The target was the tail assembly chaperone of Pseudomonas mendocina.

Target sequence: MSDLAASQPVTVGSGAAARQILVYELTPVEYRKILIGTTSLAEEADAETIARYQLDQVLLGEVSLSDLALFVRLPVSELEMLPPTQLRKLLAKAKELNPDFFAALVRLATHQSEP

Starting binder: HPNETERERKKREKREAMREYVRTSARLRALLRAGAAGGNEEEIARLERLAAEQSARVYDMALELQ

Predicted structure:
Amino acid sequence: MSDLAASQPVTVGSGAAARQILVYELTPVEYRKILIGTTSLAEEADAETIARYQLDQVLLGEVSLSDLALFVRLPVSELEMLPPTQLRKLLAKAKELNPDFFAALVRLATHQSEP
Amino acid sequence: HPNETERERKKREKREAMREYVRTSARLRALLRAGAAGGNEEEIARLERLAAEQSARVYDMALELQ
């Protein structure tokens, strides 16, 4: 990973479990990976995949948990241990650092809602 | 045999329901990304309820096919 990417810390957790998680500006590779992946729920998805997709929608709305993992450069398994309020805190910082990416997501969502 | 025909129908019905859910989800995401400046709070709430209902339906359909 390039050390040239901008990052800012966000404090998550409470008490002795509090820690800082760095939130990053995406690289072009990550940008493209998310753009390709954020619109896909395969028609043959099983029940577990459907449930996870809906849960991500309820918890985050704008991105999946897998997408958020790219912004923080942590595995999804670590993010799954955080309360929704902390996940939304990370998302808010990601939007602050990546305004052009989130603008592009709006444009893509508009095109996908039109068959 | 009849069981294969019924299974094919269930797969088609799930595919159609999934498309509806994906469309609802995409519209909801677009409104959320546009933020409060859009004045879309009532529509967002409606789509959230619709998405929850649609996802529950496709979840049940997926279970029946497994």
């Amino acid at each position: 990973m390039s050390d040239l990417a901008a990052s800012q810390p966000v404090t998550v957790g409470s008490g002795a479990a509090a820690r800082q998680i760095l939130v990053y500006e995406l690289t072009p590779v990550e940008y493209r990976k998310i753009l390709i992946g954020t619109t896909s729920l395969a028609e043959e998805a099983d029940a577990e995949t459907i449930a996870r997709y809906q849960l991500d929608q309820v918890l985050l709305g704008e991105v999946s948990l897998s997408d958020l993992a790219l912004f923080v450069r942590l595995p999804v398994s670590e993010l799954e241990m955080l309360p929704p309020t902390q996940l939304r805190k990370l998302l808010a910082k990601a939007k602050e650092l990546n305004p052009d990416f989130f603008a592009a997501l709006v444009r893509l969502a508009t095109h996908q809602s039109e068959p | 045999h009849p069981n294969e025909t019924e299974r094919e129908r269930k797969k088609r019905e799930k595919r159609e329901a999934m498309r509806e859910y994906v469309r609802t989800s995409a519209r909801l995401r677009a409104l959320l990304r546009a933020g409060a400046a859009g004045g879309n709070e009532e529509e967002i709430a409606r789509l959230e309820r619709l998405a929850a209902e649609q996802s529950a339906r496709v979840y049940d359909m997926a279970l029946e096919l497994q």

All structures and binding outcomes here were predicted by computation, and none was measured.

The first mutant changed binder S to D at position 25 and Q to M at position 66, and was computed to be strongly unfavorable. S25, in helix 1, had hydrogen-bonded to target Y53 and Q57, and the C-terminal Q66 to the backbone of target A47. Aspartate adds a charge and methionine is nonpolar, so either may have disrupted these bonds. No reliable complex was predicted.

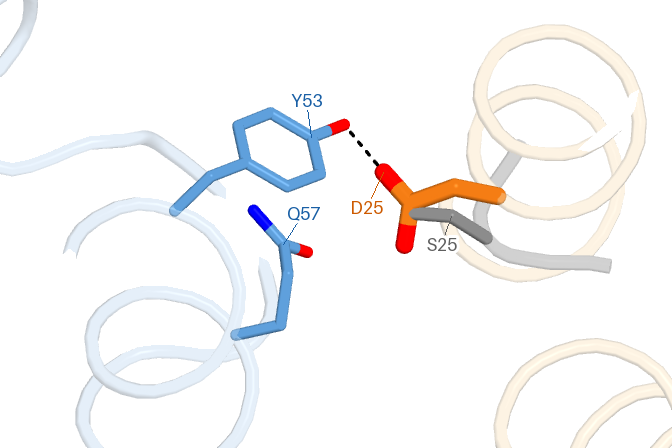
S to D at binder position 25 near target Y53 and Q57, with the old side chain gray, the new one orange and target residues blue. The close-ups each come from a single predicted structure, whose polar contacts are dashed; the discussion ignores those that don't recur across predictions.

Substituting A to E at position 30 and A to G at position 51 was also computed to be very unfavorable. The binder's two alanines had only grazed target A109 and Q54, respectively, so lost contacts hardly explain why its placement became uncertain. Glutamate may have crowded the interface, or glycine loosened helix 2.

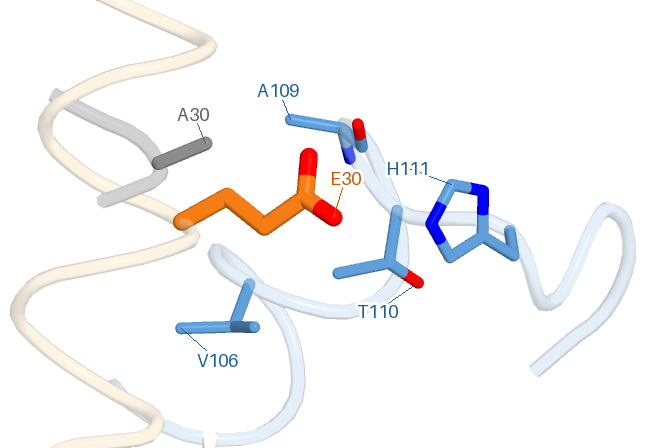
A to E at position 30, with target V106, A109 and T110.

Y to K at position 21, R to L at position 29 and A to T at position 30 together gave a strongly unfavorable prediction. Binder Y21 had rested against target L41, Y53 and Q54, hydrogen-bonding to the last, while R29 bonded to target Y53 and lay against E62. Losing both the aromatic ring and the arginine's hydrogen-bond donors could explain the lack of a dependable pose.

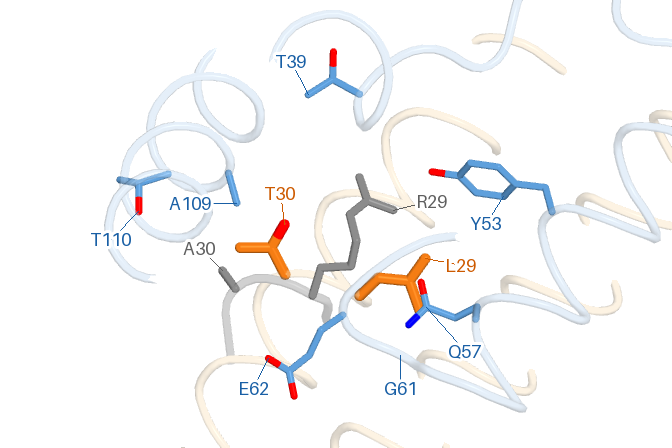
R to L at position 29 and A to T at position 30, overlaid on the parent pose, with target Y53, E62 and A109.

A mutant with L to P at position 32 and R to Y at position 33 was computed to be highly unfavorable and could not be placed with confidence. Binder L32 had covered target G61, and R33 had bonded to the backbone of target E62 while touching L105 and V106. Proline lacks the backbone NH that a helix needs and may have distorted helix 1, though tyrosine could also have contributed.

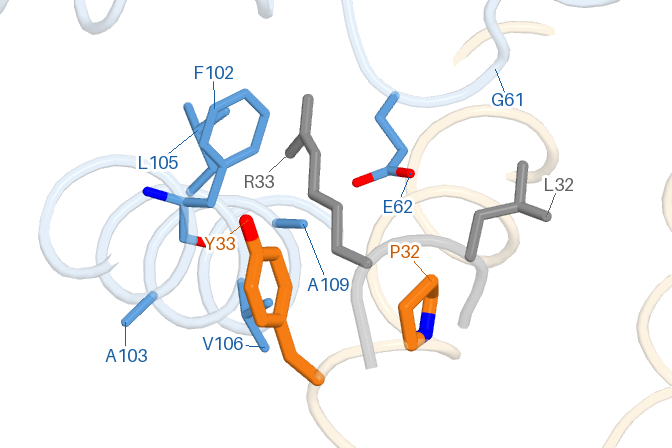
L to P at position 32 and R to Y at position 33, overlaid on the parent pose, with target G61, E62, L105 and V106.

The combination of E to P at position 6, A to S at position 51 and E to A at position 64 was computed to be favorable, and became the parent sequence. Binder positions 6 and 64 had no consistent target contact before or after. Where A51 had brushed target Q54, serine's hydroxyl now hydrogen-bonded to target Q57, a plausible but unisolated source of the gain. Binder M18 and A62 gained contacts with target E43 and D46, respectively, while Y21 lost its packing against target Q54 and S25 its bond to target Y53.

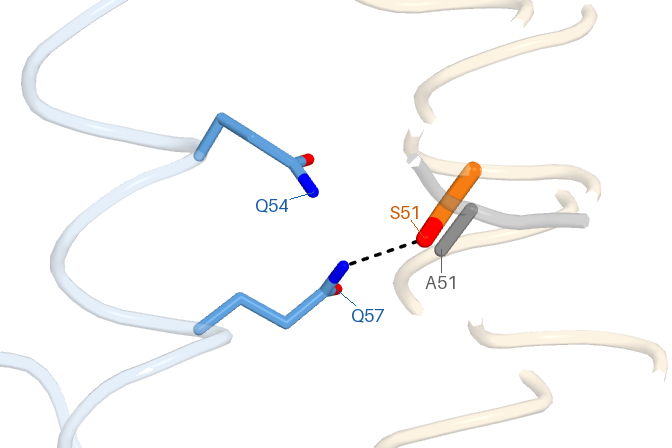
A to S at position 51, with target Q54 and Q57.

Against this parent, Y to L at position 21 with L to H at position 32 was computed to be strongly unfavorable, leaving the binding mode unresolved. Leucine could not make binder Y21's hydrogen bond to target Q54 and offered less surface to L41 and Y53. Histidine put a polar ring where leucine had covered target G61.

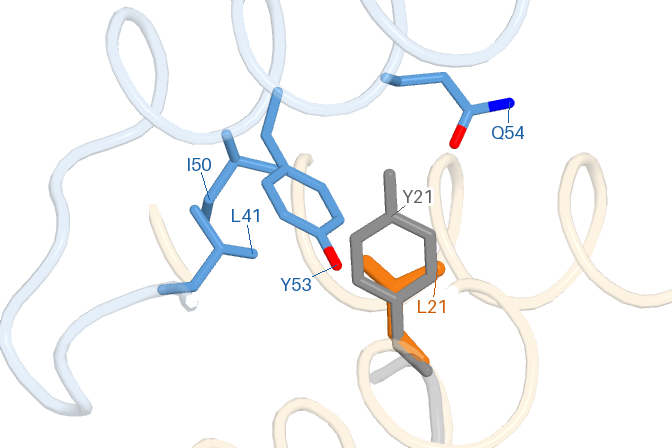
Y to L at position 21, with target L41, Y53 and Q54.

For A to V at position 30, L to Y at position 32 and Y to W at position 59, the prediction was very unfavorable. The parent's side chains lay against small target residues: A30 against A109, L32 against G61, and Y59, in helix 2, against A47 and A51. All three grew, perhaps holding the surfaces apart, and no credible pose emerged.

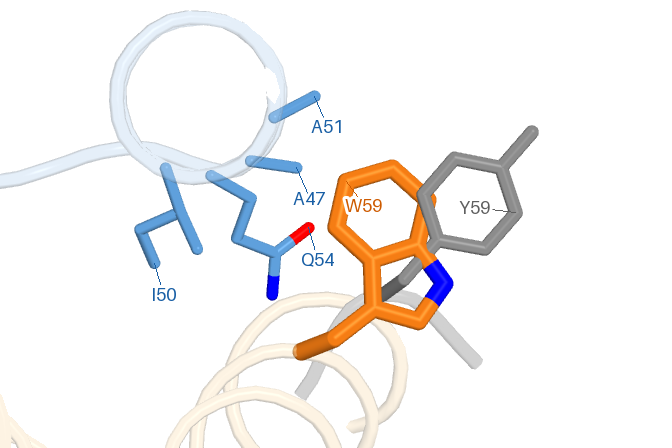
Y to W at position 59, with target A47, I50 and A51.

Changing R to V at position 19 and S to E at position 25 was computed to be highly unfavorable, with no trustworthy complex. Valine could not keep binder R19's salt bridge to target E43. S25 had touched target Y53 and bonded to Q57, and this second acidic replacement suggested that the site suits a small, neutral side chain.

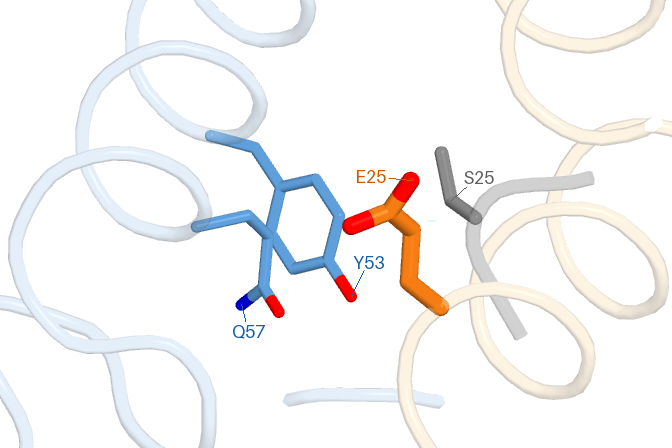
S to E at position 25, with target Y53 and Q57.

A mutant carrying R to N at position 19, R to Y at position 33 and Q to S at position 66 was computed to be strongly unfavorable. Asparagine lacked the charge to pair with target E43, tyrosine replaced the arginine bonded to the backbone of target E62, and serine may have been too short to reach target A47. With the pose uncertain, these effects could not be separated.

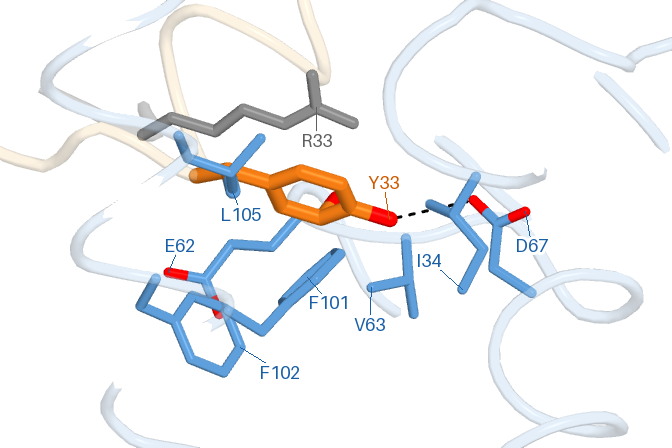
R to Y at position 33, with target E62, F102 and L105.

V to L at position 58 and L to N at position 63, both in helix 2, were together computed to be very unfavorable. Binder V58 had nestled against target I50, and L63 against target A47. A reshaped side chain at the first site or a polar one at the second may have spoiled this hydrophobic fit, but no reliable pose was available to show it.

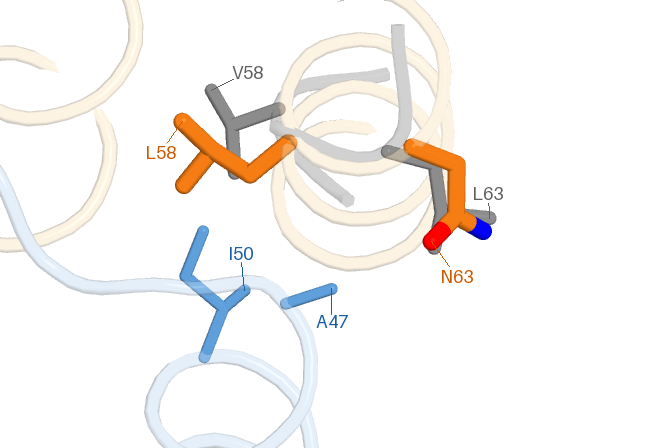
V to L at position 58 and L to N at position 63, overlaid on the parent pose, with target A47 and I50.

Pairing R to I at position 33 with A to G at position 34 was computed to be strongly favorable, and this mutant became the parent sequence. Binder R33 had contacted target E62 and L105. Isoleucine gave up the backbone hydrogen bond to E62 but packed against E62, F102, L105 and V106, a largely hydrophobic patch that probably suits a compact aliphatic group better than arginine or tyrosine. Position 34 only skimmed target V106 before and after, although glycine's share of the gain is unknown. Binder R29 gained contact with target A109 and a hydrogen bond to Q112, while M18 lost touch with target E43.

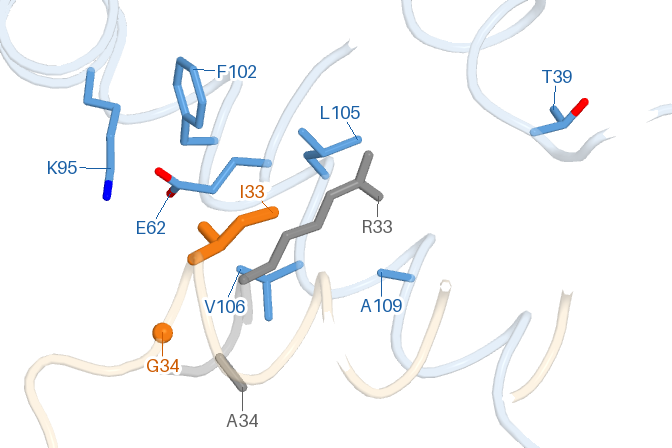
R to I at position 33 and A to G at position 34, with target E62, F102, L105 and V106.

On that background, R to K at position 27, L to F at position 32 and S to E at position 51 gave a highly unfavorable prediction and no convincing pose. Binder R27 had been only marginally in contact with target S113. Likelier causes were a rigid ring over target G61, or a longer, charged side chain replacing the serine bonded to target Q57.

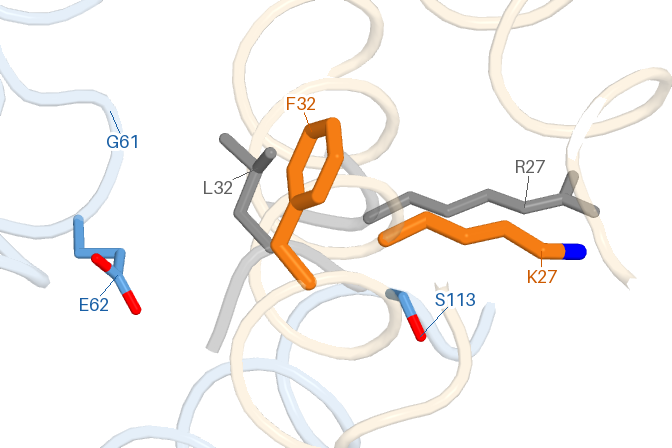
R to K at position 27 and L to F at position 32, with target G61, E62 and S113.

The substitutions R to M at position 27, A to I at position 52 and Y to W at position 59 were computed to be very unfavorable, again without a dependable complex. Binder R27 and A52 had only grazed target S113 and Q54. Both mutants with tryptophan at position 59 fared poorly, hinting that it fits badly against target A47 and A51, though it was never tried alone.

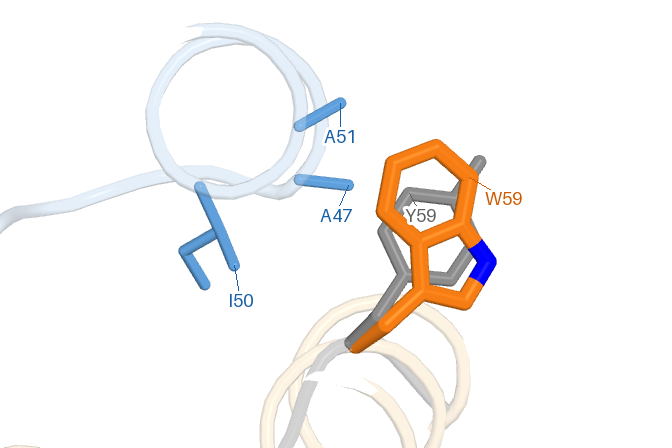
Y to W at position 59, with target A47, I50 and A51.

With R to H at position 23, A to G at position 30 and S to Y at position 51, the binder was computed to be strongly unfavorable, although it still had a defined pose. Histidine kept the contact with target S113, but glycine only brushed target A109 and V106, and tyrosine leaned on target Q57 without serine's hydrogen bond. Binder A26 and L28 lost their packing against target S113 and Q57, and R29 its bond to target Q112. These losses apparently outweighed new hydrogen bonds from binder S25 and S55 to target Y53 and Q54, and M18's renewed contact with target E43.

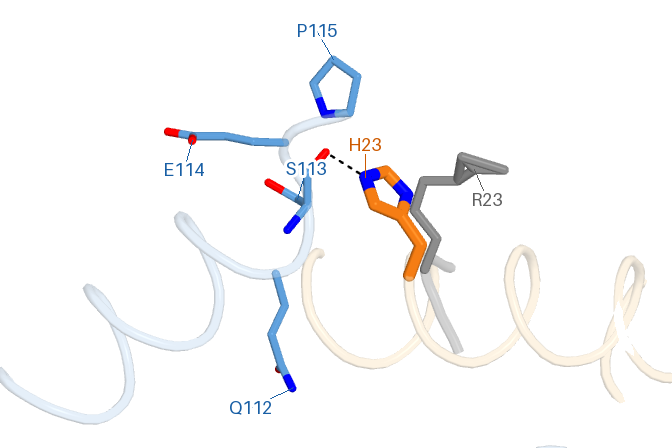
R to H at position 23, with target Q112, S113 and E114.

Y to F at position 21 alongside R to M at position 29 was computed to be highly unfavorable. Both substitutions roughly preserved size but removed polar groups: binder Y21 had bonded to target Q54, and R29 to target Y53 and Q112. The loss of a reliable pose suggested that bulk alone was insufficient at one or both sites.

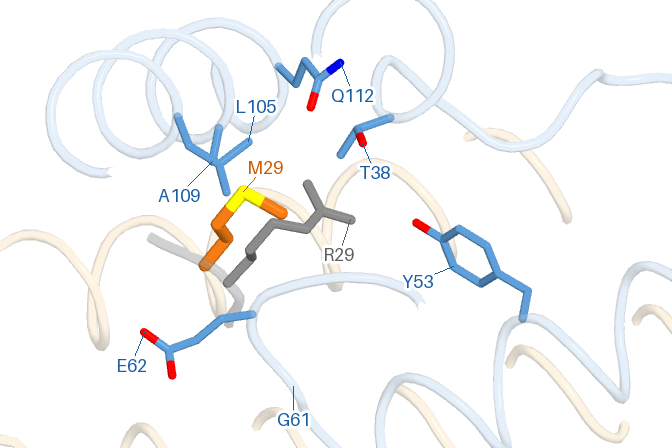
R to M at position 29, overlaid on the parent pose, with target Y53, E62, A109 and Q112.

A mutant combining M to W at position 18, A to Y at position 30 and L to H at position 32 was computed to be very unfavorable, and its placement was uncertain. The binder's flexible M18 had fitted against target L41 and I50. Rigid rings there and opposite target A109 and G61 may have crowded the interface.

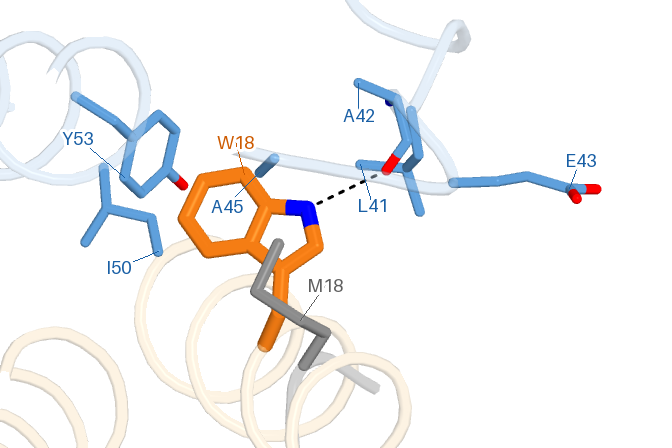
M to W at position 18, with target L41, I50 and Y53.

Taken together, L to Q at position 28, R to H at position 29 and Q to R at position 66 were computed to be strongly unfavorable and yielded no credible complex. Binder L28 had lain against target Q57, and Q66 had bonded to the backbone of target A47. Histidine was probably too short to bridge target Y53 and Q112 as R29 had, though the other substitutions may also have mattered.

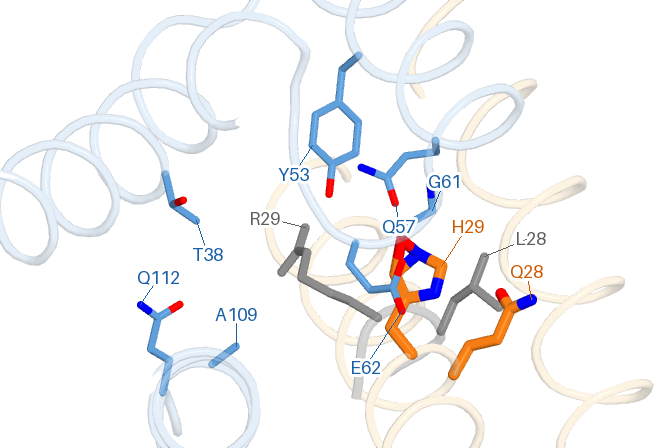
L to Q at position 28 and R to H at position 29, with target Y53, Q57 and Q112.

The best design carried P6, I33, G34, S51 and A64. It was computed to be far more favorable than the starting binder, with a confidently predicted interface.

Final binder: HPNETPRERKKREKREAMREYVRTSARLRALLIGGAAGGNEEEIARLERLSAEQSARVYDMALALQ

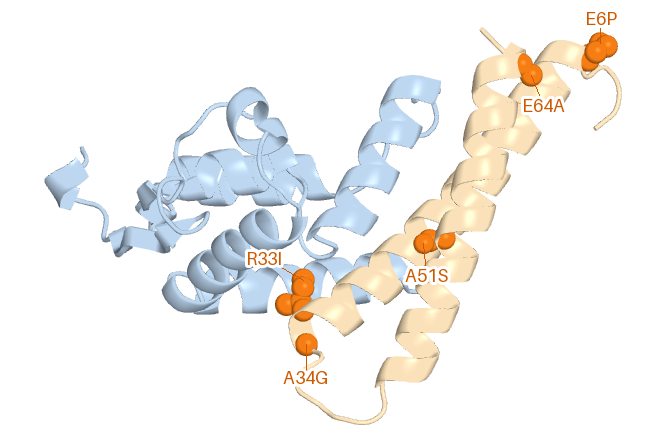
The whole final complex, with the target pale blue, the binder pale orange and side chains that differ from the start as orange spheres.

Since substitutions always came in groups, preferences at single positions remain inferences. The predictions favored a compact hydrophobic side chain at binder position 33, against target F102, L105 and V106, with leucine at 32 over target G61 and alanine at 30 against target A109. Binder M18, Y21, V22 and V58 covered target L41 and I50, while Y59, A62 and L63 gathered around target A47.

The favored polar groups on the binder were tyrosine at 21 for target Q54, small serines at 25 and 51 for target Q57, and a long arginine at 29 for target Y53 and Q112. Binder R19 paired with target E43, while K14 and Q66 bonded to the target backbone at E43, A45 and A47.

The predictions disfavored mutants with acidic residues at binder position 25, rings or proline at 32, tyrosine at 33, tryptophan at 18 or 59, or any of the replacements tried at 19, 21, 29, 30 and 66.